Reading a nanobody's interface with amoebiasin-1

The nanobody covers a patch of strands and neighbouring loops on putative amoebiasin-1 from Entamoeba invadens, a surface that mixes aromatic rings, prolines and polar groups. All structures and binding changes here come from computation, and none is measured.

Target sequence: MSLTEKNNGQTIQMTFGQKQKITLNGNPTTGYSWMVIESTGVTADIDYVQDPCEPGMCGVPGTYTITLTATQRGEGQIVLAYKRAWETKAPASKFSLKLSIL

Starting nanobody: QVQLVESGGGLVQAGGSLRLSCAASGFGGSILLSHWYRQAPGKEREWVAAIQFASGKPHYADSVKGRFTISRDNAKNTVYLQMNSLKPEDTAVYYCNVLVWEEDGRLRMYWGQGTQVTVSS

Predicted complex (target, then binder):
Amino acid sequence: MSLTEKNNGQTIQMTFGQKQKITLNGNPTTGYSWMVIESTGVTADIDYVQDPCEPGMCGVPGTYTITLTATQRGEGQIVLAYKRAWETKAPASKFSLKLSIL
Amino acid sequence: QVQLVESGGGLVQAGGSLRLSCAASGFGGSILLSHWYRQAPGKEREWVAAIQFASGKPHYADSVKGRFTISRDNAKNTVYLQMNSLKPEDTAVYYCNVLVWEEDGRLRMYWGQGTQVTVSS
């Protein structure tokens, strides 16, 4: 079950060693990416794919997949920011979860 | 099968230099953008540098400006990181990341497995 932007700010339960997928839109050709700002109790693997588009469908965003792996029992969190790595201004978007890791 | 191979890491004295390479193979297409990241034990992965493959335009984290130089070779699908004036704080596993426009029209991100850099005082 993949979480999406609709789950932003929620608390979710994980078990130790569980993987949880998060699916967020983005376009890395302009240098923007989802980046980990904070992680506690989890590690995050970030991947991106945009499948080939049909004529008239080009321009829709592709998908970042962030896979969390629970590594410590207890209260955790993940905070992601959508930004260019080299810019210091406020990120274009944020996503966060609070985690209860059993 | 796409493969990213980082190399050039190792042990060096503070003030020394290393040159990292990241060679991409096993795809049909072109690299648009590449990054170097690093991660020390128990710390968050930190962005280090980026290069746009077409223009060669580089970007650097403040912590490495003036000491590190990113470059690329379009013909070899390889990105480099020249690291000079190394400090113990640069000790980390260094990961390369590439964004590839594949021949089938897919746009996809790939990560290397990392190369260890250790800077002794």

Numbering runs sequentially along each chain, without an antibody scheme. Initially, the binder's CDR3 loop runs along the target's strand around Tyr48, while its Trp47, Ala50 and His59 gather at the target's Trp86. Every substitution is in the binder, and each mutant is compared with the parent sequence, the best design so far.

Q: Do Arg106→Gln and Met109→Leu make the binder bind better?

A: No, predicted binding is far worse. In the parent's CDR3, Arg106 forms a salt bridge with target Asp51, and Met109 lies against target Tyr48 and Tyr64. The mutant has no reliable pose, so neither substitution can be singled out.

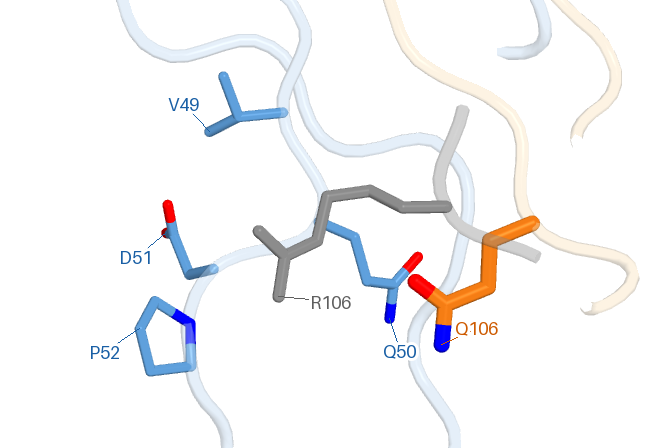
Arg106→Gln near target Val49, Gln50, Asp51 and Pro52, with the old side chain gray, the new one orange and target residues blue. Throughout, dashed lines are the polar contacts of just the one model drawn; the description keeps to bonds found in a majority of the models.

Q: Is the binder improved by Asp104→Ser?

A: It appears so, by a large predicted margin. Both CDR3 residues only graze target Pro52, and binder Met109 loses its contact with target Tyr64, so contacts do not explain the gain. Removing a negative charge in the region of target Asp51 may help. Ser104 joins the parent sequence.

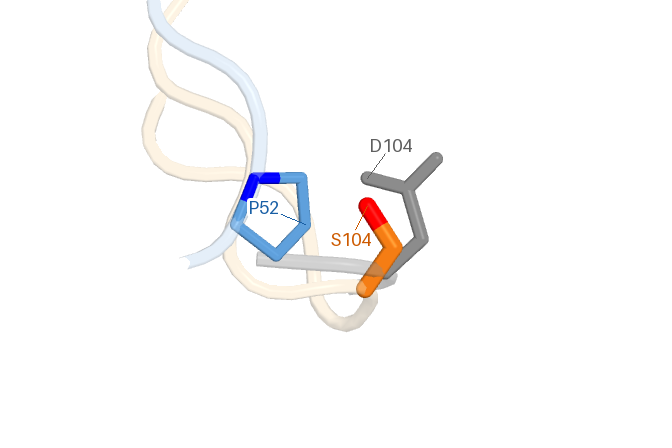
Asp104→Ser beside target Pro52.

Q: Does the mutant with Arg106→Phe and Arg108→Lys retain less affinity?

A: Yes, it is predicted to retain far less. Phe106 keeps arginine's contact with target Pro52 but loses Val49 and the Asp51 salt bridge. Lys108 touches target Val49 as arginine does. The visible losses are at 106, but either substitution could be responsible.

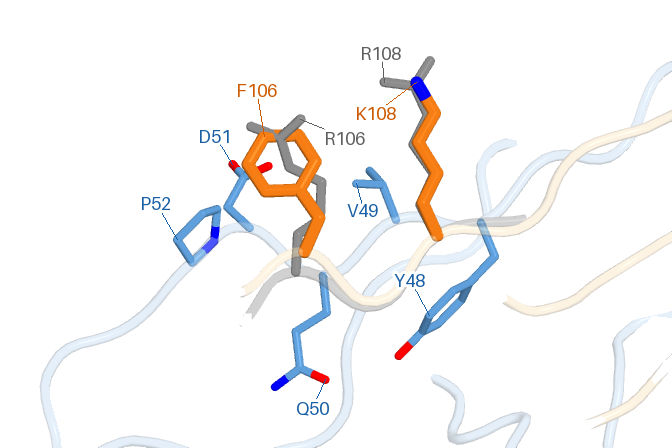
Arg106→Phe and Arg108→Lys along target Tyr48 to Pro52.

Q: Does the mutant with Gln52→Phe and Leu107→Thr bind less well?

A: No, it is expected to bind better. In CDR2, Gln52 has no lasting contact, whereas Phe52 sets its ring against target Thr30 and Trp86. Thr107 gives up leucine's contacts with target Pro28, Thr29 and Tyr48 but keeps the backbone hydrogen bond with Gln50. Meanwhile, binder Leu99 reaches target Tyr48, and binder Met109 regains target Tyr64. The aromatic contact is a plausible contributor, though untested alone. Both substitutions carry forward.

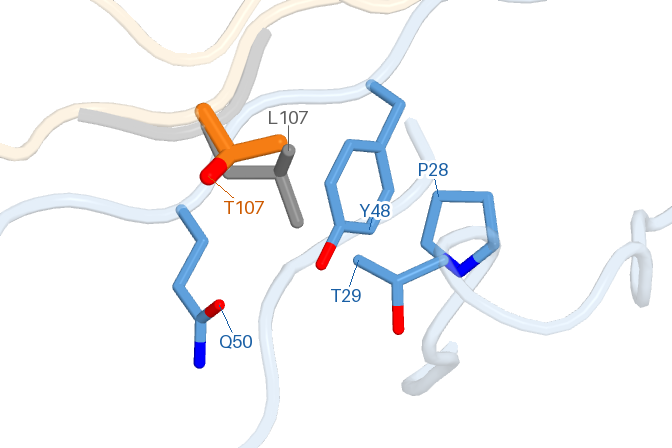
Leu107→Thr near target Pro28, Thr29, Tyr48 and Gln50.

Q: Do Leu33→Asn and Val100→Ile strengthen binding?

A: Yes, predicted binding goes up. In CDR1, Leu33 only brushes target Pro28 and Gly31, while the Asn33 amide hydrogen-bonds to the Pro28 backbone. Neither residue at CDR3 position 100 holds a contact. Binder Phe52 also gains target Gly31, and binder Arg106 gains target Pro52. The pair enters the parent sequence with the credit undivided.

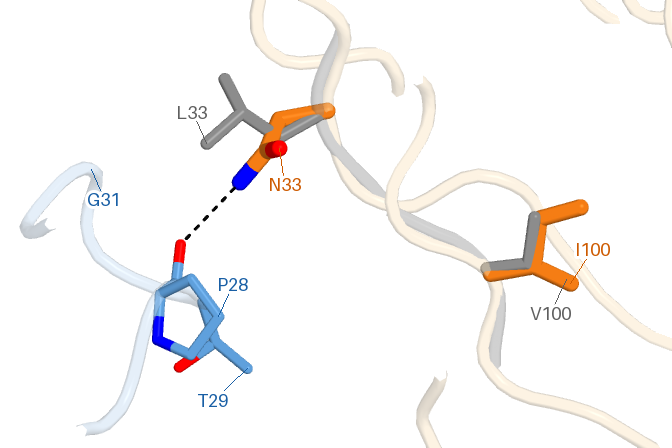
Leu33→Asn and Val100→Ile, with target Pro28, Thr29 and Gly31.

Q: Is the binder improved by Thr107→Ser?

A: It appears not; modelled binding worsens. Serine keeps the backbone pairing with target Gln50 and even adds a hydrogen bond to that residue, so contacts do not explain the decline. Threonine's branched side chain may better support a strand-like shape. Thr107 stays.

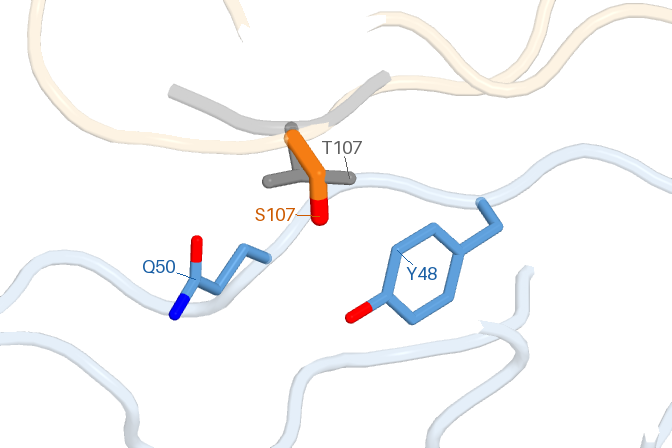
Thr107→Ser beside target Tyr48 and Gln50.

Q: Does the mutant with Leu99→Lys and Ser104→Leu retain less affinity?

A: Yes, far less by prediction, and its placement becomes uncertain. The parent's Leu99, in CDR3, nestles against target Pro28, Thr29 and Tyr48, while Ser104 is peripheral. Putting a charge into that largely nonpolar site is probably costly, although Leu104 cannot be cleared.

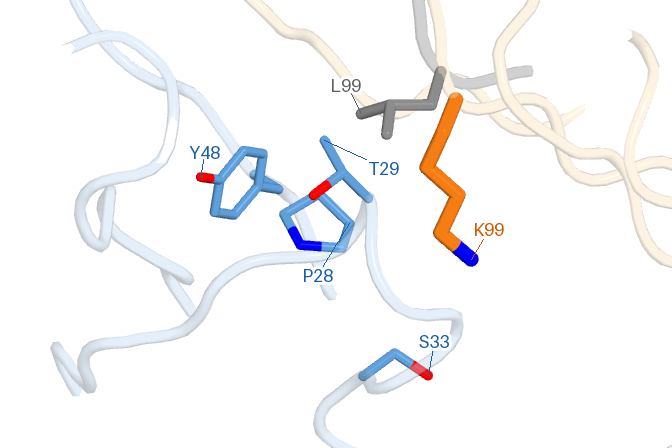
Leu99→Lys near target Pro28, Thr29, Ser33 and Tyr48.

Q: Does the mutant with Phe52→Ile and Gly105→Arg bind less well?

A: Yes, it is computed to bind less well. Ile52 loses the ring's contacts with target Thr30, Gly31 and Trp86, perhaps because it is too short. In CDR3, Arg105 rests against target Pro52, which glycine only skims. The lost ring is a likely cause, but replacing a flexible glycine may also matter.

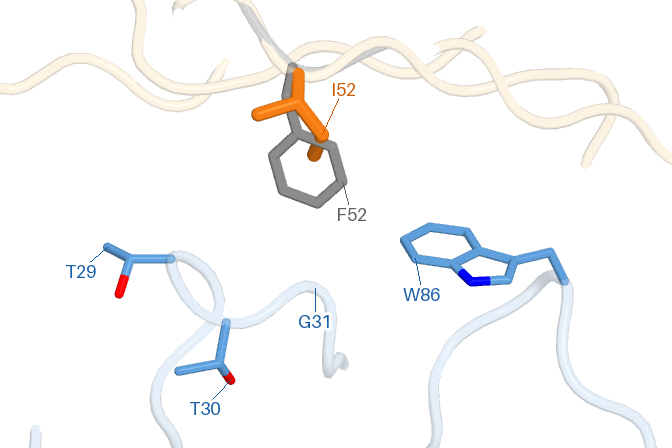
Phe52→Ile near target Thr29, Thr30, Gly31 and Trp86.

Q: Do His35→Ile and Gly105→Ile make the binder bind better?

A: No, predicted binding is worse. CDR1's His35 lightly touches target Trp86, and Gly105 skims target Gln50 to Pro52, but neither isoleucine keeps a steady contact. Binder Thr107 engages target Gln50 more, while binder Arg106 loses target Pro52. Both mutants replacing Gly105 decline, hinting that the loop prefers glycine, though neither isolates it.

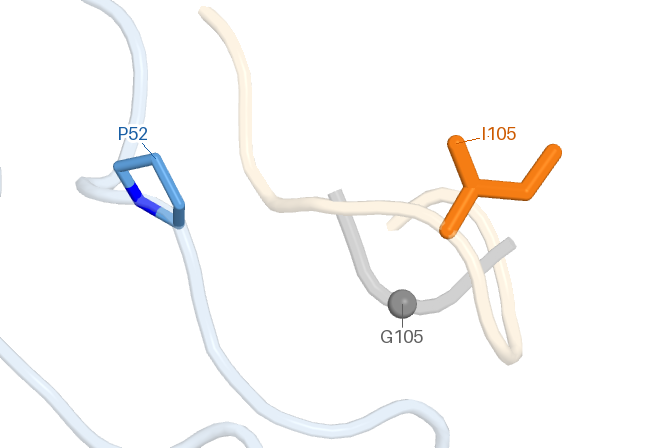
Gly105→Ile with target Pro52.

Q: Is the binder improved by Asn33→Phe and Ser104→Thr?

A: It appears not; computed binding weakens. Phe33 reaches target Gly31 and Trp86, but its ring cannot supply the hydrogen bond to the Pro28 backbone. Thr104, like serine, hardly meets target Pro52. The missing polar contact is the more visible suspect.

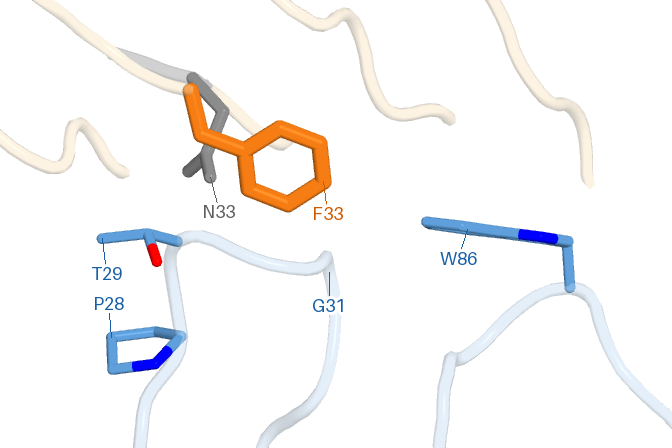
Asn33→Phe near target Pro28, Thr29, Gly31 and Trp86.

Q: Does the mutant with Asn33→Leu and Arg108→Tyr retain less affinity?

A: Yes, it is expected to retain much less. Restoring Leu33 removes the hydrogen bond to target Pro28. Tyr108 preserves the contact with target Val49, and binder Thr107 gains contacts with target Tyr48 and Gln50. Both mutants replacing Arg108 fall sharply, so it may matter in ways its contacts do not reveal, though each carries another substitution.

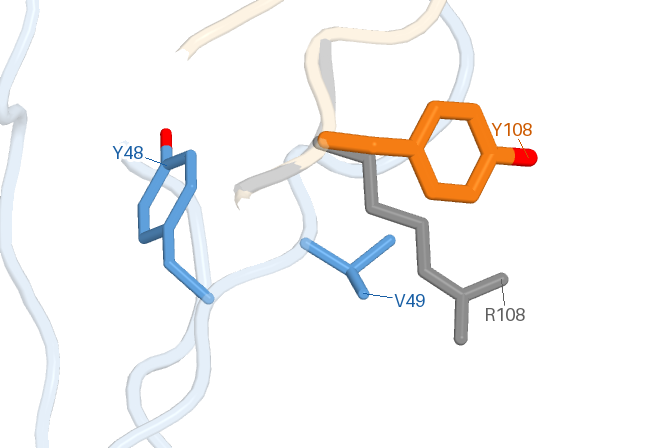
Arg108→Tyr beside target Tyr48 and Val49.

Q: Does the Ser104→Arg mutant bind less well?

A: No, it is predicted to bind about as well. Arginine, like serine, makes only glancing contact with target Pro52. This position evidently has room for a long, positive side chain, which fits the idea that aspartate's negative charge is the problem. The parent keeps Ser104.

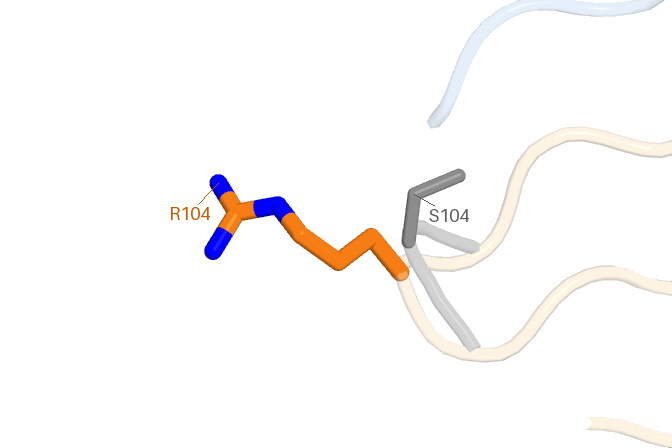
Ser104→Arg, with no target residue close enough to be drawn.

Q: Does Arg106→Ala make the binder bind better?

A: No, modelled binding stays about the same. Alanine still touches target Pro52 but loses Val49 and the Asp51 salt bridge. That bridge thus seems dispensable, perhaps because water competes for the charges, and its loss alone is unlikely to explain the earlier declines involving 106. Arg106 stays.

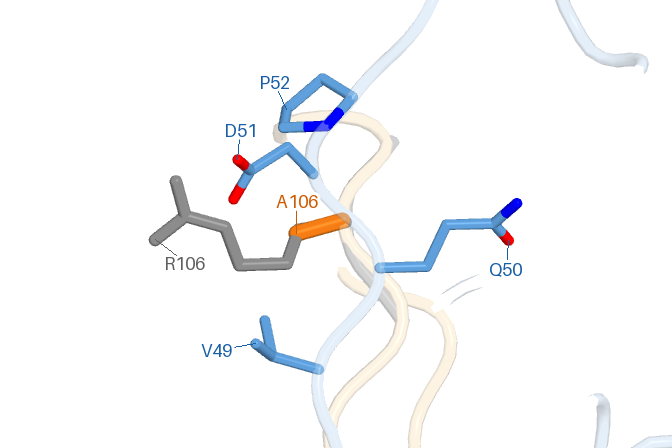
Arg106→Ala near target Val49, Gln50, Asp51 and Pro52.

Q: Is the binder improved by His59→Leu and Thr107→Arg?

A: It appears not; predicted binding drops. In CDR2, Leu59 touches target Trp86 as histidine does. Arg107 keeps the backbone pairing with target Gln50 and adds a side-chain hydrogen bond to it. Binder Asn33 and Met109 gain contacts with target Thr29 and Pro28 respectively, but binder Ala50 loses target Trp86 and binder Leu99 loses target Thr29. This mixed rearrangement points to no single cause.

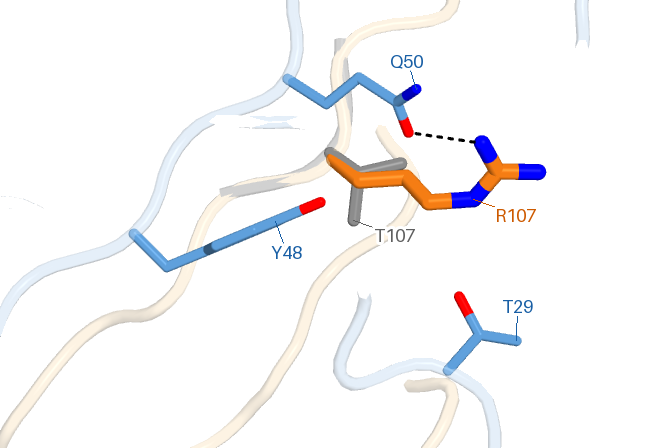
Thr107→Arg near target Thr29, Tyr48 and Gln50.

Q: Does the mutant with Leu32→Tyr and Leu99→Pro retain less affinity?

A: Yes, predicted affinity falls steeply, and no dependable pose emerges. The parent's Leu32, in CDR1, only grazes target Thr29, whereas Leu99 touches target Pro28, Thr29 and Tyr48. Proline lacks leucine's reach and constrains the backbone, making it the likelier culprit, although bulky Tyr32 may contribute.

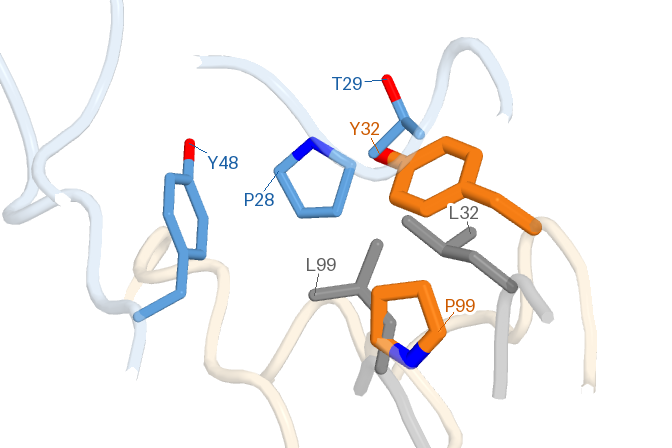
Leu99→Pro and Leu32→Tyr near target Pro28, Thr29 and Tyr48.

Q: Does the mutant with Leu99→Ile and Thr107→Tyr bind less well?

A: Yes, far less well by prediction. Ile99 keeps target Pro28 but loses Thr29 and Tyr48. Tyr107 retains the backbone pairing, lies against target Thr29 and Gln50, and adds a hydrogen bond to Gln50. Isoleucine's different branching may fit poorly, or tyrosine may crowd the site.

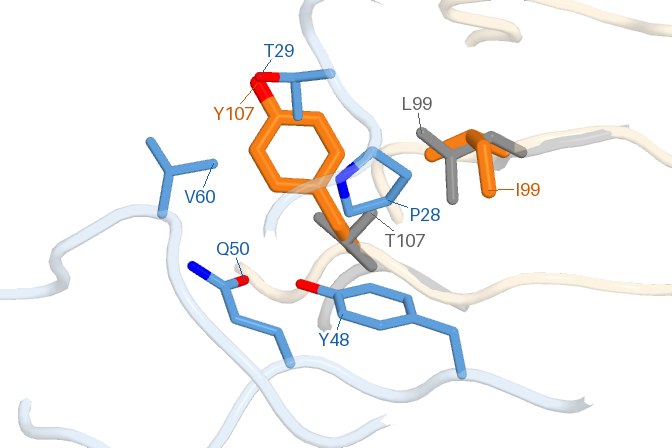
Thr107→Tyr and Leu99→Ile near target Pro28, Thr29, Tyr48 and Gln50.

The best design carries Leu33→Asn, Gln52→Phe, Val100→Ile, Asp104→Ser and Leu107→Thr. It has a confidently modelled interface and is predicted to bind far better than the start.

Final nanobody: QVQLVESGGGLVQAGGSLRLSCAASGFGGSILNSHWYRQAPGKEREWVAAIFFASGKPHYADSVKGRFTISRDNAKNTVYLQMNSLKPEDTAVYYCNVLIWEESGRTRMYWGQGTQVTVSS

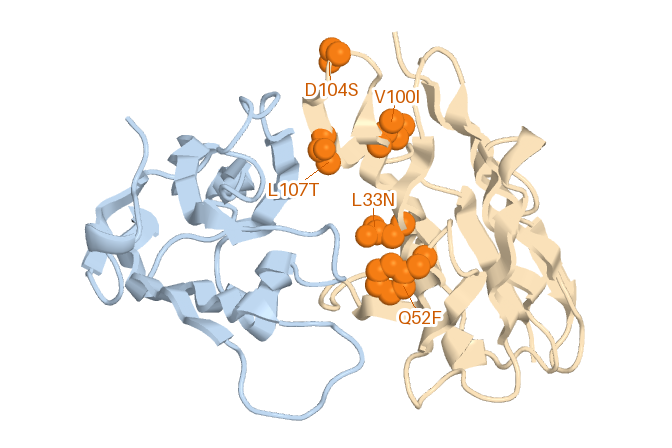
The whole final complex, with the target pale blue, the binder pale orange and the side chains that differ from the start as orange spheres.

The predictions favor a binder whose backbone hydrogen-bonds along the target's strand, with Thr107 opposite target Gln50 and Met109 opposite target Tyr48. Framework residues extend this contact, Trp111 bonding to target Ile46 and Glu44 to target Ser39. The target's loops appear to suit binder Leu99 against Pro28 and Thr29, a small hydrogen-bond donor such as Asn33 at the Pro28 backbone, and an aromatic Phe52 joining Trp47, Ala50 and His59 around target Trp86. Much of this evidence comes from paired substitutions, as does the case for keeping binder Gly105 and Arg108.

On the binder, the predictions disfavor aspartate at 104 and serine at 107, and more tentatively any replacement of Leu99 or a bulky side chain at 107. They tolerate arginine at 104 and alanine at 106, and they do not reliably reward an extra hydrogen bond to target Gln50 or the salt bridge to target Asp51.